User: What surface does this nanobody cover on its target, a lipid/polyisoprenoid-binding YceI-like domain-containing protein from the Bacteroidota/Chlorobiota group?

Target: MKVKFWKTIVLLMFFSAFTFAQTTFSSNASDTRNQATFESNAPLEDIVGVSNKLNSNITLNLNDITSSPKGNVKVELGAMKTGIDLRDQHLRSANWLNTEKYPHAEFELTEISDASSKNLSDTKPVKATAKGKLSIHGVTKEISAPVELTYYKETDQTKARVAGNLLKVSAGFTIKLSDYKISIPSMVAGKVDETIKVSVNFIASDSK

Starting nanobody: EVQLVESGGGLVQAGGSLRLSCVASGITVSSRAMAWYRQPPGNERDWVATIYKSTKIYADSVKGRFTVSRDNAKNTLYLQMNSLEPEDTATYYCWDGEEMIWGQGTLVTVSS

The two are predicted to dock like this:
Amino acid sequence: MKVKFWKTIVLLMFFSAFTFAQTTFSSNASDTRNQATFESNAPLEDIVGVSNKLNSNITLNLNDITSSPKGNVKVELGAMKTGIDLRDQHLRSANWLNTEKYPHAEFELTEISDASSKNLSDTKPVKATAKGKLSIHGVTKEISAPVELTYYKETDQTKARVAGNLLKVSAGFTIKLSDYKISIPSMVAGKVDETIKVSVNFIASDSK
Amino acid sequence: EVQLVESGGGLVQAGGSLRLSCVASGITVSSRAMAWYRQPPGNERDWVATIYKSTKIYADSVKGRFTVSRDNAKNTLYLQMNSLEPEDTATYYCWDGEEMIWGQGTLVTVSS
Repeated sequence: MKVKFWKTIVLLMFFSAFTFAQTTFSSNASDTRNQATFESNAPLEDIVGVSNKLNSNITLNLNDITSSPKGNVKVELGAMKTGIDLRDQHLRSANWLNTEKYPHAEFELTEISDASSKNLSDTKPVKATAKGKLSIHGVTKEISAPVELTYYKETDQTKARVAGNLLKVSAGFTIKLSDYKISIPSMVAGKVDETIKVSVNFIASDSK
Repeated sequence: EVQLVESGGGLVQAGGSLRLSCVASGITVSSRAMAWYRQPPGNERDWVATIYKSTKIYADSVKGRFTVSRDNAKNTLYLQMNSLEPEDTATYYCWDGEEMIWGQGTLVTVSS
């Protein structure tokens, strides 16, 4: 008669909530703390461009970031600054980026792989590979980039940054200007490296 | 643990100069983009300047008057503020773009 009390306890342990919800995190270009950098390291000159105007929308399953991730990150190229106003004007011109016609560098996330952890736990960084389509200057190429993702549950301290639960994203990769049909004029050869190092750092929030 | 400590704020008359310092620990200031922001009384924080490698960029309102720099040996970021105006009155914050953290801030008051 005493054996039946154990079975009730075991059944209660199986009522743990199981969620498949995806979470969407977004950021707006008005948050100038987010940034993308573009670096040319040529023998005659180092040039770094910085844009603080970045929009993002990232949708992830926090329990498995490799399961159907999607996202879009847009960087306003017209807002890029290199520290020399005349150079910034030239970069926006039709001979270079033509930002009137092609105002954004845009990344569309298609896959996350090689994740150091499938789940995003509060405050614990996860390293992974992000695959997607990068569009610059009207040309779209598939790329892979190492990424670090960190999830933060909302606290009084995180609210000082922005309301909501947060996704911190850090990514770095390289591009070749010729792959995007951006030619280096011969008179600036040696001052501009065709290979550009790109770094992207932003915080997005699920508060919307 | 990463910490940023701003100093050098104070009261100054219009047209004067101040140099702000930001001493960093737990990171290397030369390895990432570093920035200054300011928060005028009753307003949101505004971007002031960014430094990364050889590139220095400034908000239009401070260009030509403010200079951002760093001392790698001291792991310290500086903001030289010249030709100060009453509109420059704010709490100034050092910012690490990779860790996405602030210092505690240093108050600058510019009297007319």

Model: It covers a stretch of beta strands and neighboring loops, where the target's nonpolar V48, V50, F202 and I203 lie among charged residues such as R33, E39, K81 and K168. Numbering is sequential along each chain. All structures and effects on binding here are computed, not measured. Each trial alters the template, meaning the best design so far.

User: What do Y52S and T55S do together in the binder's CDR2?

Model: They are predicted to be very harmful. In the template, both residues rest against target V48, and T55 also hydrogen-bonds to its backbone and meets target T82. The smaller serines offer less surface, but the variant cannot be placed reliably, and this trial does not separate the two replacements.

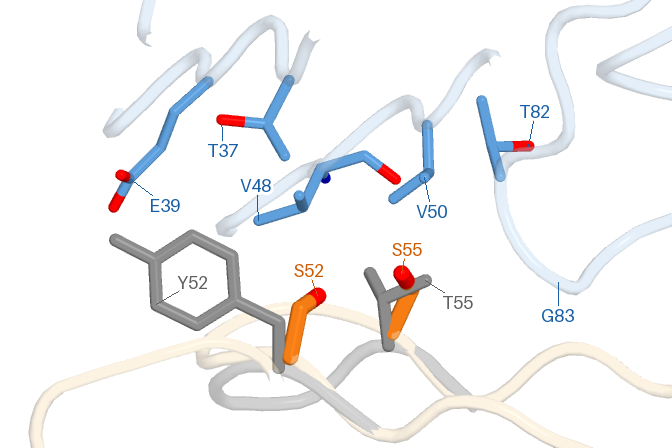
Y52S and T55S overlaid on the template's pose near target V48 and T82, with old side chains gray, new ones orange and target residues blue. These views use one predicted model apiece and draw its polar contacts as dashes; a bond that most other predictions lack is treated as absent in the text.

User: What about Y52I alone?

Model: It is far inferior by the score. Isoleucine is nonpolar, yet no dependable binding arrangement emerges. It may be a poor substitute for a flat ring lying against target V48.

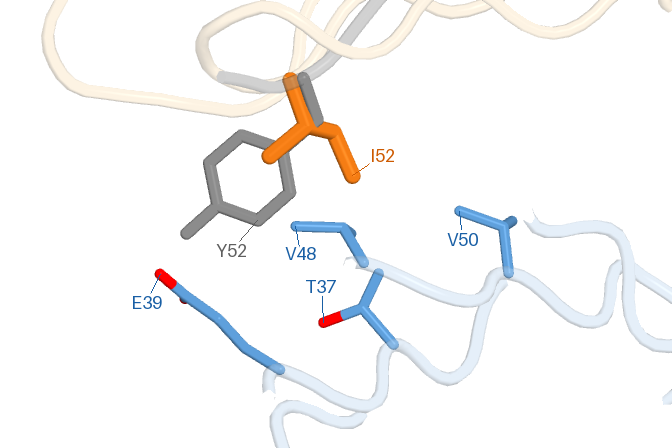
Y52I beside target T37, E39 and V48.

User: And T55V?

Model: This replacement is predicted to be harmful. Valine has threonine's shape but no hydroxyl to bond with the backbone of target V48. That loss is a plausible cause, though the new contacts are uncertain.

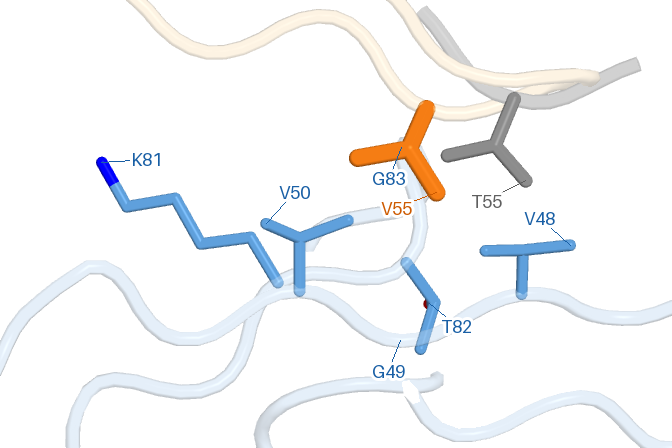
T55V near target V48 and T82.

User: How does I57E, also in CDR2, fare?

Model: By the score, it is greatly inferior. Binder I57 nestles among target V50, K81 and T82. The variant's position is unresolved, but a charge probably suits this partly nonpolar spot poorly, despite the nearby lysine.

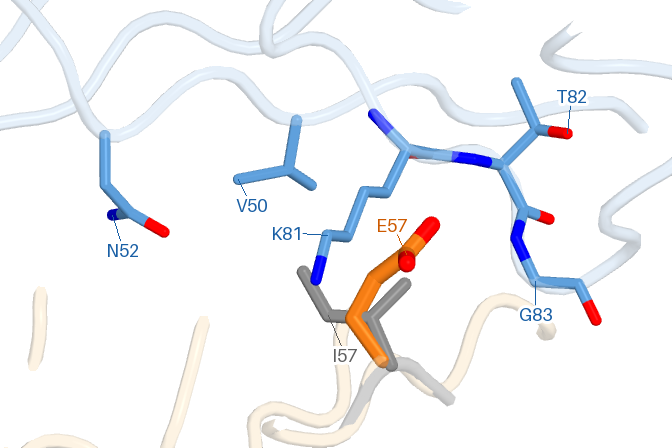
I57E overlaid on the template's pose, with target V50, K81 and T82.

User: What happens with Y52K?

Model: It is expected to be harmful. Lysine gives up the ring that covers target V48. It could in principle pair with target E39, but no trustworthy structure supports that.

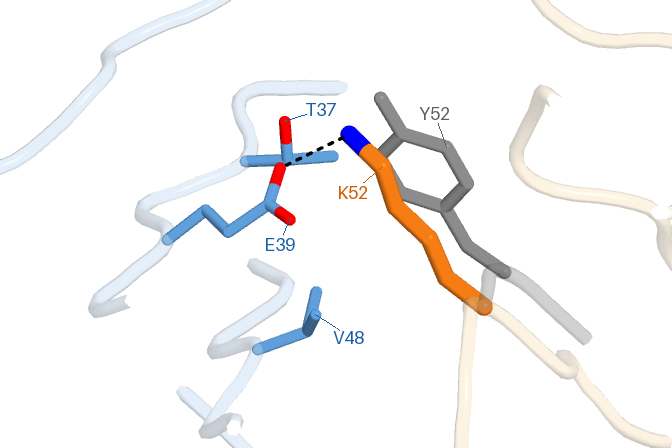
Y52K with target E39 and V48.

User: And I57L?

Model: Leucine is inferior by the score. Its placement is unclear, but since it differs from isoleucine only in branching, the site formed by target V50, K81 and T82 seems sensitive to shape.

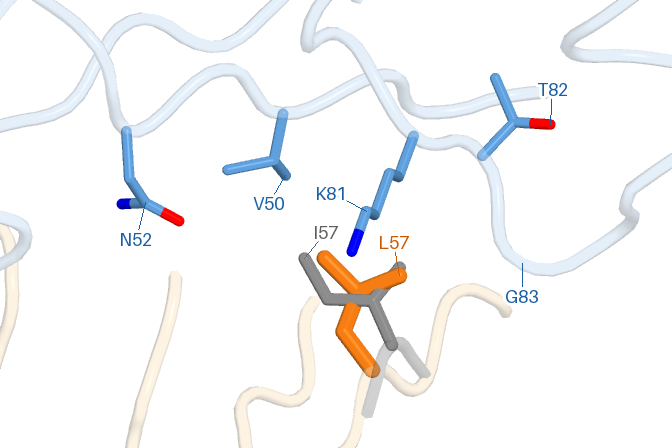
I57L among target V50, K81 and T82.

User: What about Y58W in CDR2 with E98L in CDR3?

Model: The pair is predicted to be harmful. Binder Y58 makes a backbone hydrogen bond with target K81, while binder E98 only grazes target K168 and N201. With the new geometry in doubt, the contacts do not show which replacement matters.

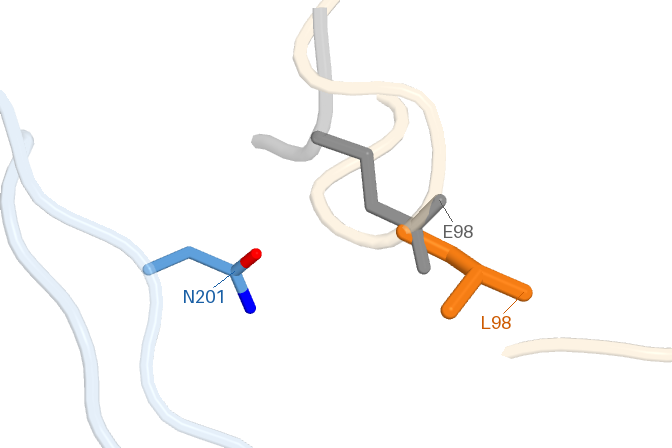
E98L near target N201.

User: How does K53R in CDR2 compare?

Model: It is inferior to the template by the score. Binder K53 forms a salt bridge with target E39. Arginine keeps the charge, so its larger tip may be the difficulty, although the variant has no reliable placement.

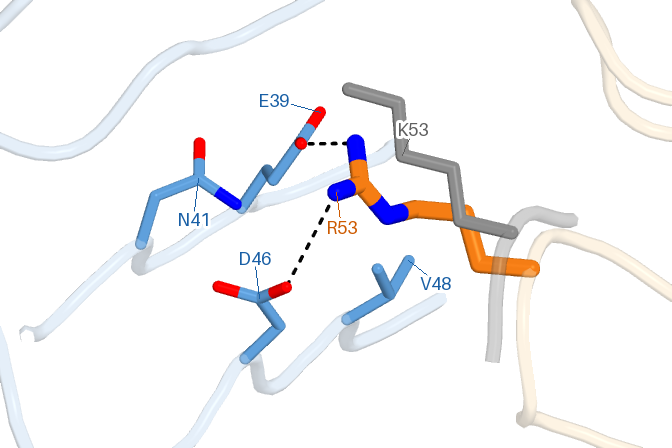
K53R beside target E39, N41 and D46.

User: What do W95A and M100R do in CDR3?

Model: Together they are predicted to be severely harmful. Binder W95 lies against target R33, and binder M100 against target K168, N201, F202 and I203. Losing a ring or bringing a positive charge toward K168 could each hurt, but the modelled complex is too uncertain to tell.

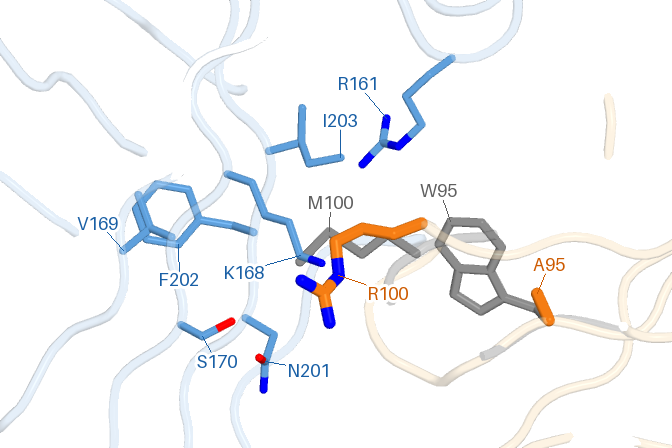
W95A and M100R overlaid on the template's pose, with target K168, F202 and I203.

User: What about Y52L?

Model: By the score, it is inferior. Leucine apparently cannot reproduce the ring's fit against target V48, and its own contacts remain unsettled.

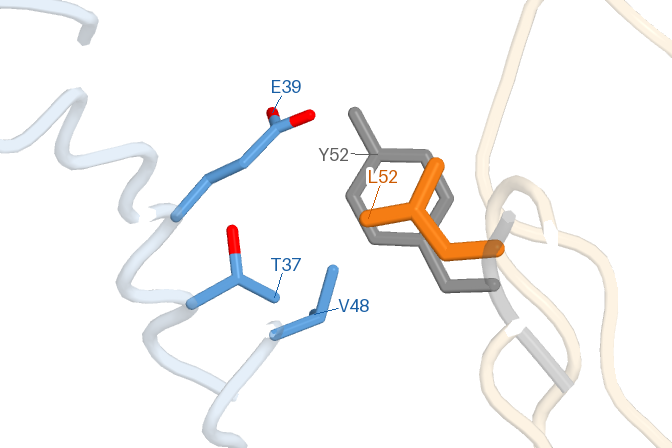
Y52L near target E39 and V48.

User: And Y52V?

Model: Valine is also predicted to be harmful. It may be too short to cover target V48 as tyrosine does. Without credible structures, why it costs less than isoleucine is unexplained.

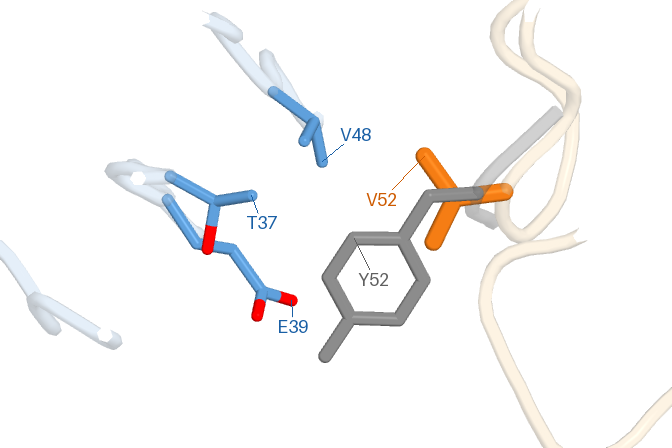
Y52V with target T37, E39 and V48.

User: How does Y52E fare?

Model: It comes out far inferior by the score, with no clear docking. Glutamate removes the ring from target V48 and may also be repelled by target E39.

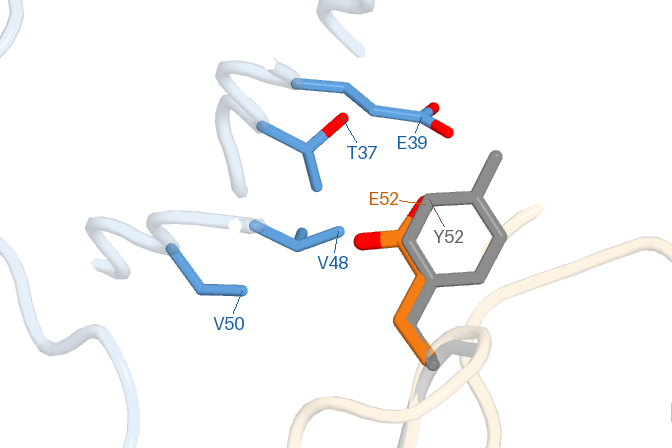
Y52E overlaid on the template's pose, near target E39 and V48.

User: What if Y52V and K53R are combined?

Model: The combination is predicted to be harmful, as each is alone. It alters the side chains facing target V48 and E39, and the uncertain structure gives no sign that either compensates for the other.

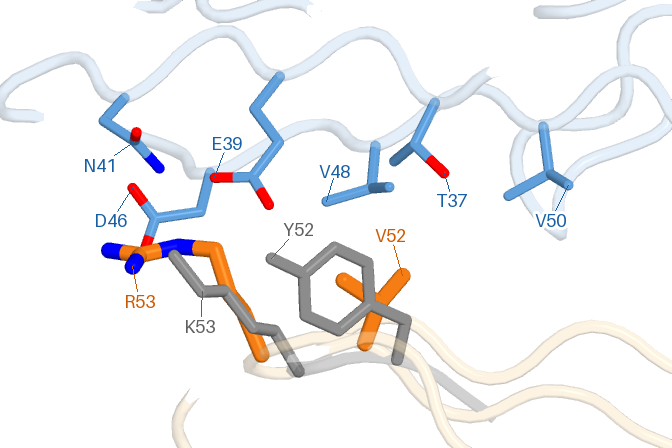
Y52V and K53R beside target E39, D46 and V48.

User: What does A33T do in CDR1?

Model: It is expected to be very harmful, so the starting design remains the template. Binder A33 just brushes target Q35. Threonine's branch next to the backbone might be hard to accommodate, but there is no dependable structure to confirm it.

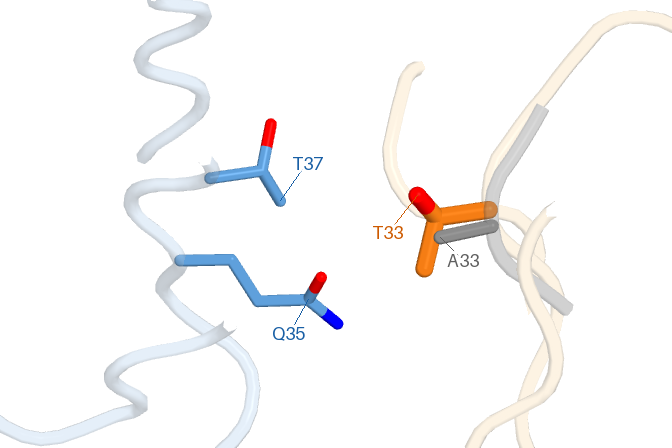
A33T near target Q35 and T37.

User: And G97P in CDR3?

Model: This is predicted to be helpful, and the variant becomes the template. Glycine makes only glancing contact with target Q35 and N201. Proline does likewise and also skims target R33, while binder M100 loses its packing against N201. These contacts hardly explain the gain; proline may stiffen the loop in a suitable shape.

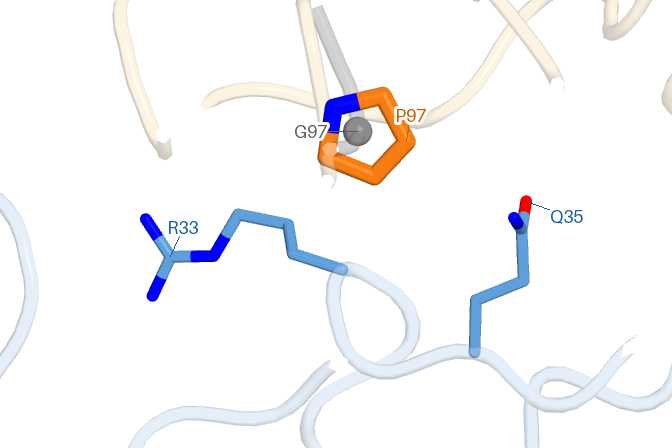
G97P beside target R33 and Q35.

User: What does M100F do on that template?

Model: It is superior by the score and is kept along with P97. Methionine lies against target K168, F202 and I203. Phenylalanine retains I203, leans on target R33 and makes a backbone hydrogen bond with target R161. A broad ring may suit this mix of nonpolar surface and long basic side chains.

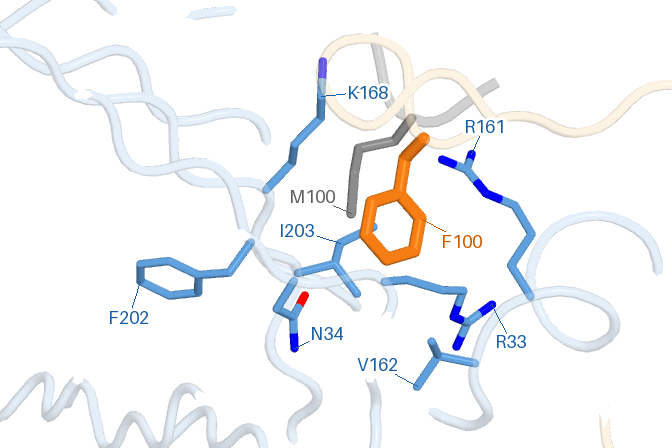
M100F among target R33, R161, K168 and I203.

User: What about A33N with W95Y?

Model: The pair is predicted to be helpful, and both join the template. Binder N33 hydrogen-bonds to target Q35, where alanine only skirts target Q35 and T37. Binder Y95 has much lighter contact with target R33 than tryptophan has.

In the binder's framework, E44 gains a salt bridge with target R33, D46 a hydrogen bond with target T32, and W47 a backbone hydrogen bond with T32. Meanwhile, binder E98 loses a backbone hydrogen bond with target K168, and binder F100 comes away from R33. The new polar contacts may outweigh the losses, but neither replacement can be credited alone.

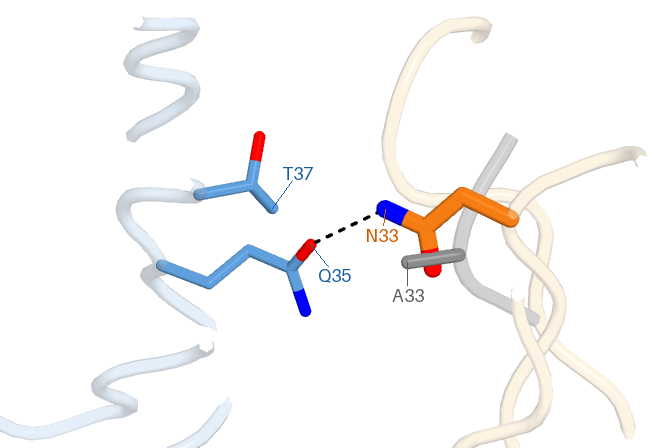
A33N with target Q35 and T37.

User: And I57D?

Model: It is far inferior by the score and is not kept. The variant cannot be positioned with confidence. Like glutamate, aspartate probably puts a charge where target V50, K81 and T82 favor isoleucine's nonpolar shape.

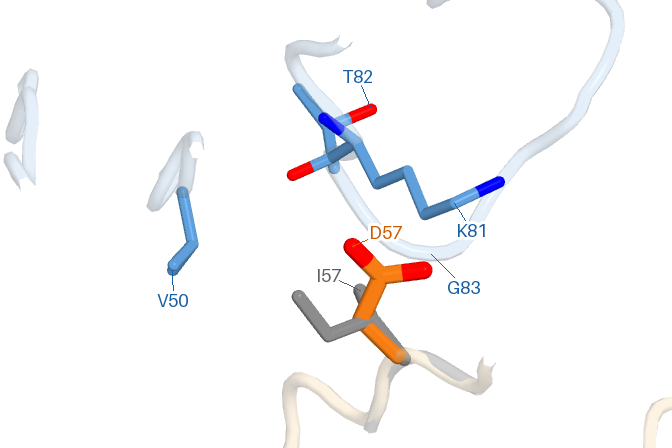
I57D overlaid on the template's pose, near target V50, K81 and T82.

User: Which design is best overall?

Model: The one carrying A33N, W95Y, G97P and M100F. It is far superior to the start by the score, and its interface is predicted with confidence.

Final nanobody: EVQLVESGGGLVQAGGSLRLSCVASGITVSSRNMAWYRQPPGNERDWVATIYKSTKIYADSVKGRFTVSRDNAKNTLYLQMNSLEPEDTATYYCYDPEEFIWGQGTLVTVSS

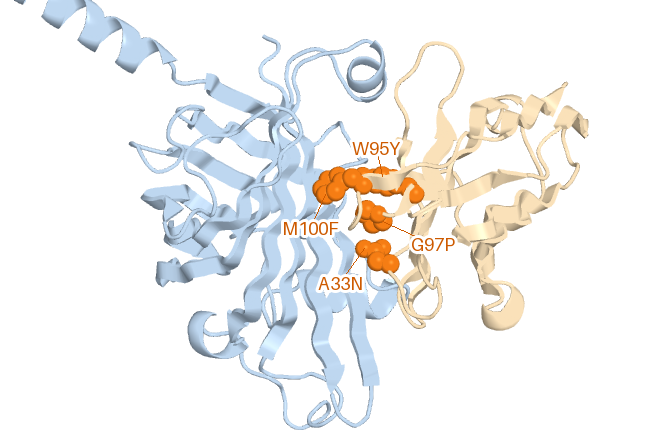
The whole final complex, with the target pale blue, the binder pale orange and the A33N, W95Y, G97P and M100F side chains as orange spheres.

User: What does this target want from a binder?

Model: The predictions favor keeping CDR2 intact. Binder position 52 wants tyrosine, which covers target V48 and, in the final model, hydrogen-bonds to target E39. Lysine at binder 53 pairs with that same glutamate. Threonine at 55 fits against target V48 and T82, and isoleucine at 57 against target V50, K81 and T82.

In CDR3, they favor proline at 97, which ends up against target Q35, and phenylalanine at 100, which in the final model covers target K168, N201, F202 and I203. Asparagine at binder 33, bonding to Q35, is favored together with tyrosine at 95.

The framework carries part of the interface too. Binder Y37, E44, D46, W47 and W102 surround target T32 and R33, while binder D60 and K63 form salt bridges with target K81 and D85, respectively.

The predictions argue strongly against acids at binder 52 or 57, isoleucine at 52, threonine at 33, and the pairs Y52S with T55S and W95A with M100R. Even the conservative K53R, T55V and I57L are disfavored, which suggests that this surface needs the particular shape and hydrogen bonding of a side chain as well as its general chemistry.